# Side-chain changes in a minibinder against a MarR family regulator

The target is a MarR family transcriptional regulator, or possibly one domain of it. The site lies toward its C-terminus and comprises helical surfaces rich in acidic residues, along with neighboring loops.

Target sequence: MTITQPEHAIDLARRALAREDLGRLDYFRALQEAVQSGLQQRDIARALQITQSAVSQALTRAASRGVQAIPEGFSGASPFEIAERYAAGDIDRDEMIRQLSAWPYVKAPDHTEQLSREWKAILPPNPPGTFDEVGEAFDKGLIDGDAYDIILDASEDAPDSP

Starting binder: MFEGLSDEYLIAILHILYRRAKREGMKEEAVEEFLELVRYIVNNAEPEYRIIAYRFLEWVNKYRRR

Structure prediction before any mutation:
């Protein structure tokens, strides 16, 4: 049986992919903070030993990706990023569950009854910051089903929304 | 019934049906509707989406155990 070895290799790759994305986000935030503190792009470029054009391009990508500061009390600026922090090993499972259970999710329209009646209904995608990001994390294997369920229960405290 | 829907859309529906089943206390009717979709995805979807459905099925089976 080779399940243990292939599963370990996939887990290592998943961790590495999360770490790569997080490294990019951390870099973008650091650049944004440097500019906000009054540093000129040329001085940033000199300090980092890269071109000013590279700094400018990174700041443009940070803006286009909508990179935001990590809110106080959390390890990421979105539910998906918090799940990446866990998958990369930056926070443990209990901390991931605590943070995602405490996250202030944007409420999304509840399409459950419409979908149970007609499968061909075309529904708009949910806005950013909804619980769908936790579902995406589960789909990608970043979090386990027990964690997903605990976080879902915490998020459903008051689900009524016209 | 599911014919003509993309695999990604079927996964979105699967998440919605799971949440509904949880809200209804995993009542048999809601669970059966969810399982019908799981079986459709397992038999018809591309492999990467089948994996997601299997993870859901494995989890639901543990949840229903007493």
């Amino acid at each position: 049986m080779t399940i243990t070895q292939p599963e370990h290799a996939i887990d290592l790759a998943r961790r590495a992919l999360a770490r790569e994305d997080l490294g990019r986000l951390d870099y973008f935030r650091a650049l944004q903070e440097a500019v906000q503190s009054g540093l000129q792009q040329r001085d940033i470029a000199r300090a980092l030993q890269i071109t000013q054009s590279a700094v400018s391009q990174a700041l443009t990508r940070a803006a286009s990706r909508g990179v935001q500061a990590i809110p106080e009390g959390f390890s990421g600026a979105s539910p998906f990023e918090i799940a990446e922090r866990y998958a990369a090993g930056d926070i443990d499972r209990d901390e991931m569950i605590r943070q995602l259970s405490a996250w202030p999710y944007v409420k999304a329209p509840d399409h459950t009854e419409q979908l149970s009646r007609e499968w061909k209904a075309i529904l708009p995608p949910n806005p950013p910051g909804t619980f769908d990001e936790v579902g995406e994390a589960f789909d990608k294997g970043l979090i386990d089903g027990d964690a997903y369920d605990i976080i879902l229960d915490a998020s459903e405290d008051a689900p009524d929304s016209p | 019934m599911f014919e003509g829907l993309s695999d990604e859309y079927l996964i979105a529906i699967l998440h919605i049906l799971y949440r509904r089943a949880k809200r209804e206390g995993m009542k048999e009717e809601a669970v059966e509707e969810f399982l019908e979709l799981v079986r459709y995805i397992v038999n018809n979807a591309e492999p990467e989406y089948r994996i997601i459905a299997y993870r859901f099925l494995e989890w639901v089976n543990k949840y229903r155990r007493r």

All structures are computed rather than measured, as is every verdict on whether a mutation strengthens, weakens or maintains binding. Residues numbered up to 66 belong to the binder, and those above 100 to the target. Each trial is compared with the working design, the best one so far.

## Trial 1: R23→N and L37→S

R23, in helix 1, forms salt bridges with D110 and E156, while L37, in helix 2, makes no lasting target contact. The pair is predicted to diminish binding. N23 only grazes E156, and R20 loses its hydrogen bond to S116. Removing a positive charge from between acidic residues is a plausible cause.

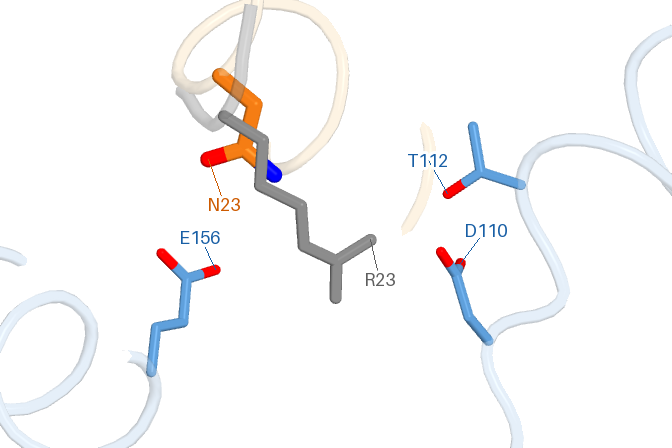
R23→N near D110, T112 and E156, with the old side chain gray, the new one orange and target residues blue. Only one of the repeated predictions is pictured each time, with dashes for its possible hydrogen bonds; the text counts only contacts that most of the models share.

## Trial 2: F2→I and E33→K

F2, in the N-terminal loop, rests against W119, which E33 of helix 2 just brushes. Predicted affinity is essentially unchanged, and the starting design stays. I2 and M1 lose touch with the target, and K33 merely skims S116 and R117, suggesting that these peripheral contacts contribute little.

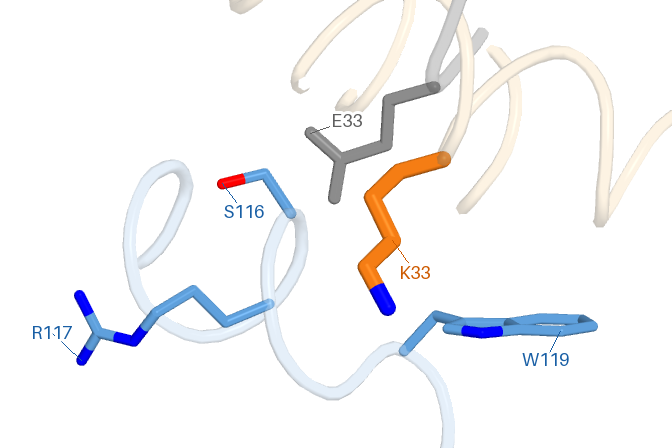
E33→K near S116, R117 and W119.

## Trial 3: Y18→D and R23→N

Y18, in helix 1, lies against Y148 and hydrogen-bonds to D149, and R23 pairs with D110 and E156. By the model, this variant is far less likely to bind. No reliable bound arrangement emerges, so new contacts cannot be assigned. Both mutations make the binder more negative, which probably suits this acidic surface poorly.

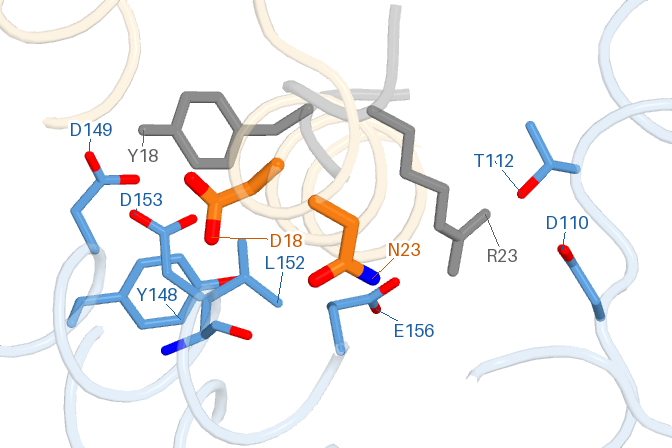
Y18→D and R23→N, laid onto the earlier pose, near D110, Y148, D149 and E156.

## Trial 4: L5→R and R55→S

L5, in the N-terminal loop, contacts W119 and K120. R55, in helix 3, leans on F138 and hydrogen-bonds to its backbone. The modelled interaction gets weaker. R5 gains a backbone hydrogen bond to K120 but leaves W119, and S55 scarcely reaches F138. Either loss could be responsible.

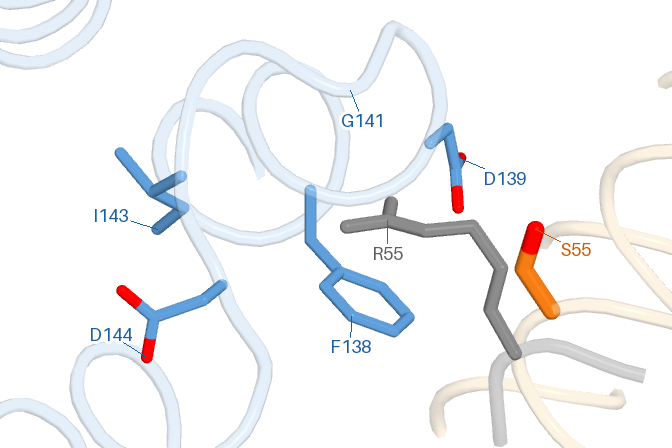
R55→S near F138, D139 and I143.

## Trial 5: L37→A

L37 has no persistent contact with the target. Its replacement is computed to be neutral and is not kept. A37 also stays clear of the interface. This tolerance points toward R23→N as the liability in trial 1, although serine need not behave like alanine.

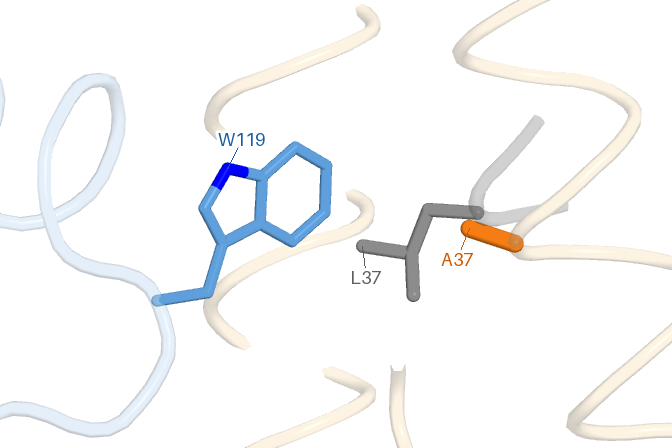
L37→A, with target W119 shown.

## Trial 6: A12→L and Y63→R

A12, in helix 1, makes no regular contact, and Y63, in helix 3, only brushes D149. Together the mutations are predicted to boost binding, and this variant becomes the working design. R63 forms a salt bridge with D149, L12 lightly touches D132, and W59 gains contact with F138. The new charge pair is an attractive explanation, though neither mutation is tested alone.

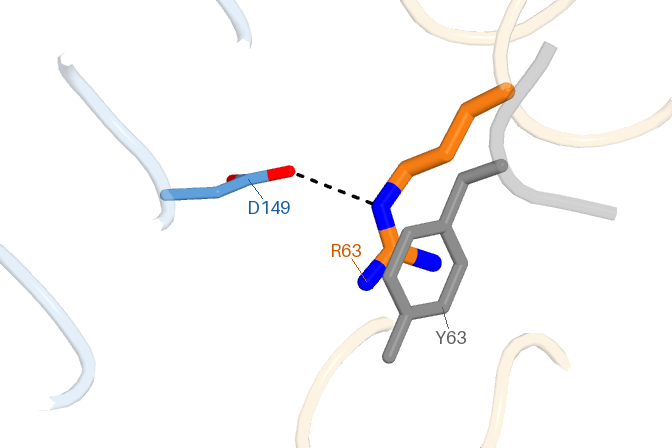
Y63→R beside D149.

## Trial 7: R20→N

R20, in helix 1, sits against T112 and hydrogen-bonds to S116. The modelled interaction holds about steady, and R20 is retained. N20 keeps the T112 contact without the hydrogen bond, so that bond and the positive charge both appear dispensable.

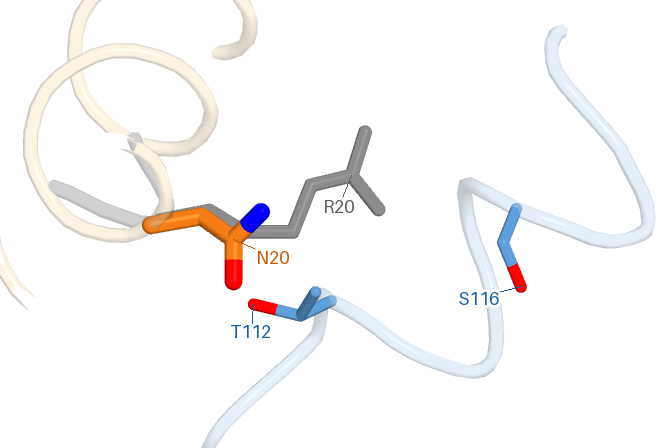
R20→N near T112 and S116.

## Trial 8: Y18→E

The Y18 ring meets Y148, and its hydroxyl can donate a hydrogen bond to D149. Predicted affinity decreases sharply, and the model finds no dependable pose. Here position 18 alone accounts for the drop. Like aspartate in trial 3, glutamate removes the ring and would put negative charge near D149, and either effect may matter.

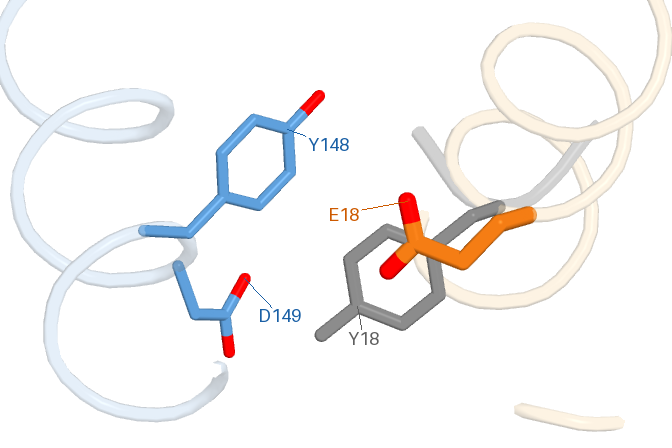
Y18→E near Y148 and D149.

## Trial 9: L12→R and I16→E

L12 grazes D132, while I16, one helical turn along, makes nonpolar contact with T112 and L115. The combination is computed to be favorable, and both mutations enter the working design. R12 reaches a target loop, hydrogen-bonding to N126 and the P124 backbone. These bonds may outweigh the placement of E16 near the like-charged D110, which by itself would not explain a gain.

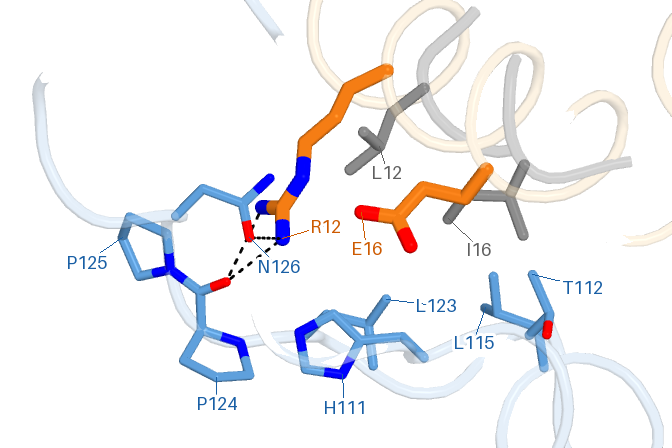
I16→E and L12→R near H111, T112, L115, P124 and N126.

## Trial 10: R20→Q and W59→Y

R20 contacts T112 and S116, and W59, in helix 3, lies across F138, G145 and D149. The modelled interaction gets much weaker. Q20 still touches T112. Y59 gains a hydrogen bond to D149 but loses F138, and the salt bridge from R66 to D146 disappears. Since position 20 tolerated asparagine, losing tryptophan's broad ring is the likelier cause, though it is not isolated.

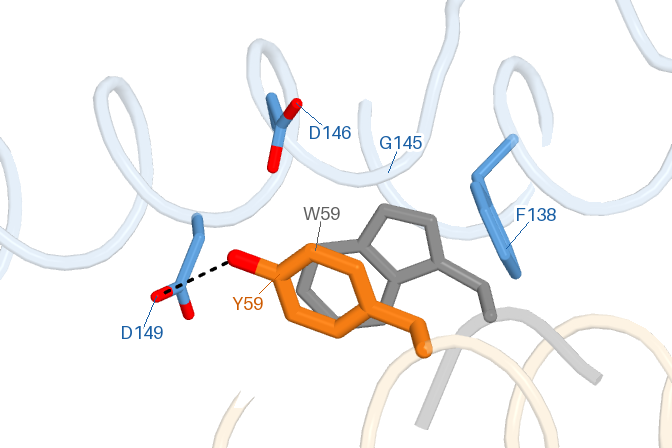
W59→Y near F138, G145, D146 and D149.

## Trial 11: R12→W and F56→V

R12 hydrogen-bonds to P124 and N126, and F56, in helix 3, rests on F138. This variant is less likely to bind, by the model. W12 trades the loop hydrogen bonds for one to D132 and contacts with H111 and L123. V56 still reaches F138, but the H15–Y148 and R66–D146 links are lost. The smaller valine may fill its space poorly, although the rearrangement at position 12 could also contribute.

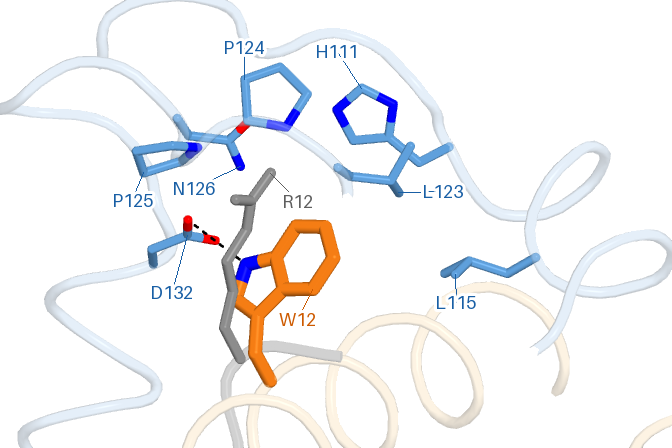
R12→W near H111, L123, P124, N126 and D132.

## Trial 12: F2→W

F2 lies against W119. Predicted binding stays about level, so the mutation is set aside. W2 meets the same residue, and Y9 picks up contact with I122. A larger ring apparently adds little at the binder's tip.

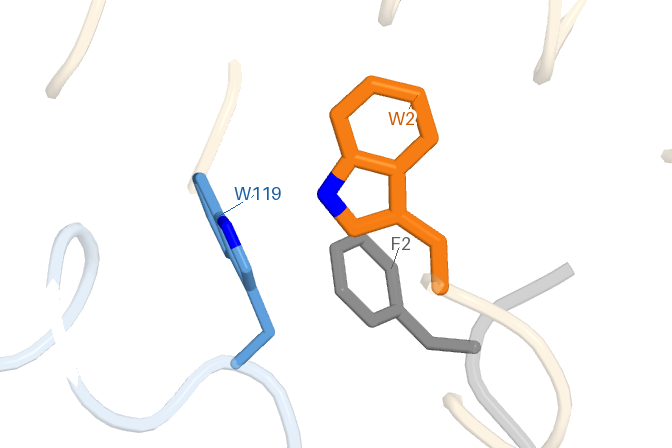
F2→W beside W119, with the old binder laid onto the new pose.

## Trial 13: H15→L and R19→I

H15, in helix 1, touches G135 and hydrogen-bonds to D139 and Y148. R19 has no stable contact in the working design, though it paired with D132 at the start. The mutations are predicted to diminish binding greatly. The binder adopts a different pose, with L15 against L115 and W119, and I19 just reaching S116. Nonpolar side chains cannot supply the hydrogen bonds that probably help position this helix.

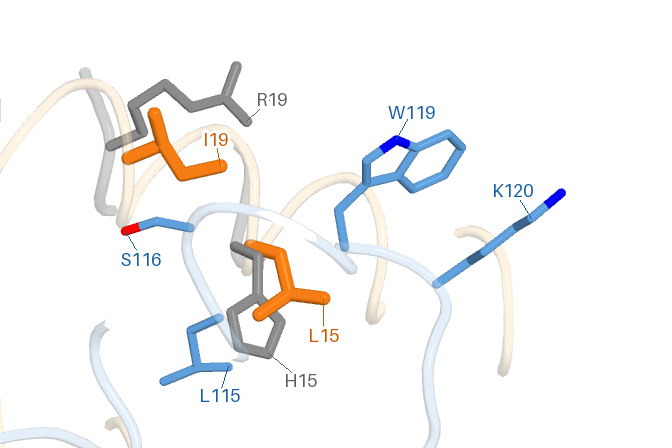
H15→L and R19→I near L115, S116 and W119, with the old binder laid onto the new pose.

## Trial 14: F56→W

F56 contacts only F138. With tryptophan, predicted affinity increases, and the mutation joins the working design. W56 spans G135, F138 and Y148 and hydrogen-bonds to D139, while H15 exchanges its bond to Y148 for one to D132. The indole likely fills this space better and adds a donor that phenylalanine lacks, offsetting the loss of the R23–D110 salt bridge.

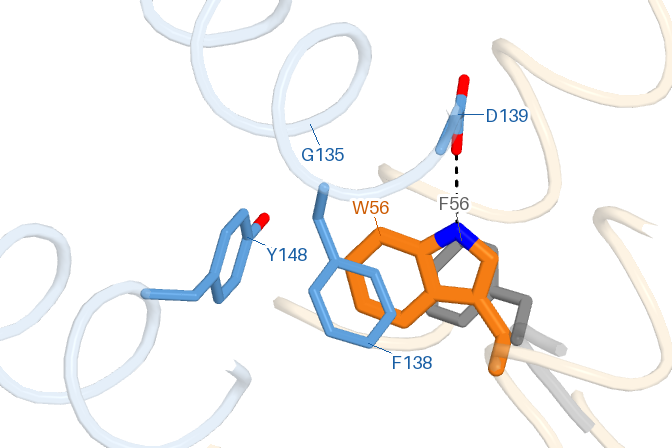
F56→W among G135, F138, D139 and Y148.

## Trial 15: R12→L and H15→R

R12 now only skims the P124–N126 loop and D132, while H15 hydrogen-bonds to D132 and D139. The pair is computed to make little difference and is not adopted. L12 settles against H111, and R15 forms salt bridges with D132 and D139. Arginine seems able to take over histidine's role, although opposing effects of the mutations could cancel.

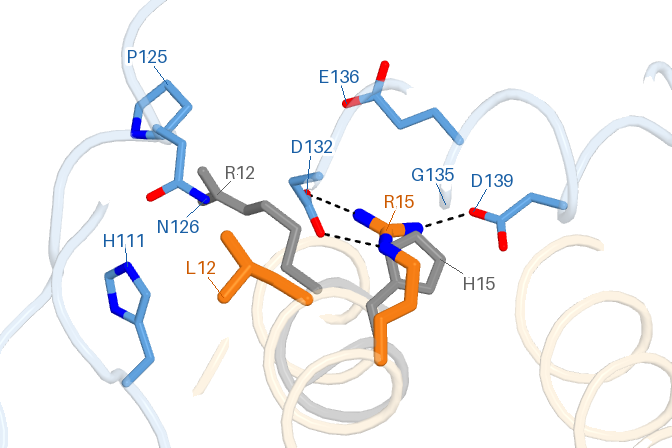
H15→R and R12→L near H111, N126, D132 and D139.

## Trial 16: F2→Q

F2 now rests against L115. By the model, the variant is about as likely to bind, and F2 stays. Q2 makes no sustained contact, again suggesting that this position matters little.

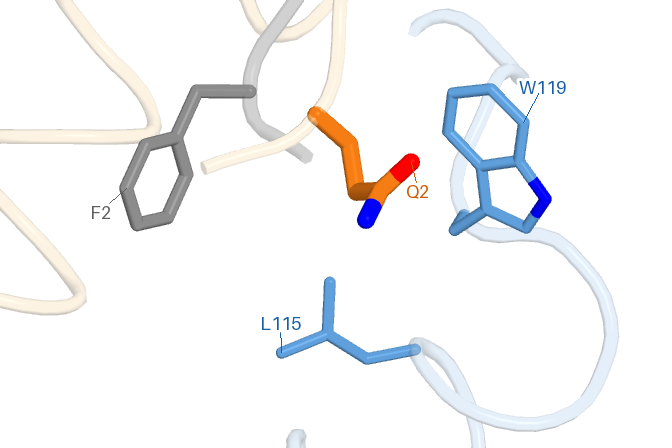
F2→Q near L115 and W119.

## What the predictions favor

The best design comes from trial 14 and carries A12→R, I16→E, F56→W and Y63→R. Its modelled interface is confident, and its predicted binding is far stronger than that of the starting design.

Final binder: MFEGLSDEYLIRILHELYRRAKREGMKEEAVEEFLELVRYIVNNAEPEYRIIAYRWLEWVNKRRRR

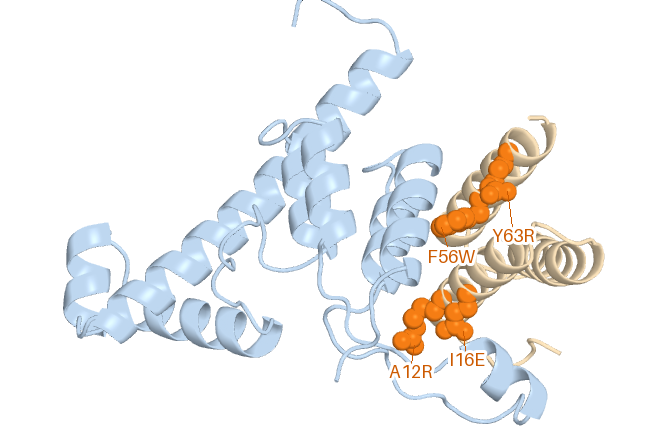
The final complex, with the target pale blue, the binder pale orange and side chains that differ from the start as orange spheres.

The predictions favor aromatic side chains from helices 1 and 3 over the target's F138, G145 and Y148. Tyrosine at 18 and tryptophan at 56 have the most direct support, while tryptophan at 59 is supported by a paired trial.

Around this core, the target's acidic residues favor donors and positive charges: histidine or arginine at 15 for D132 and D139, R19 for D132, K22 for D153, R63 for D149 and R66 for D146. R55 hydrogen-bonds to the backbone of F138 and I143. R12 and E16 are favored as a pair, with E16 ultimately hydrogen-bonding to H111 and the T112 backbone despite nearby D110.

Positions 2, 20, 33 and 37 tolerate at least some substitution. The predictions argue most strongly against an acidic residue at 18 and against making 15 and 19 nonpolar together. Shortening the side chains at 23, 55, 56 or 59 also looks unfavorable, though each was tried only alongside another mutation.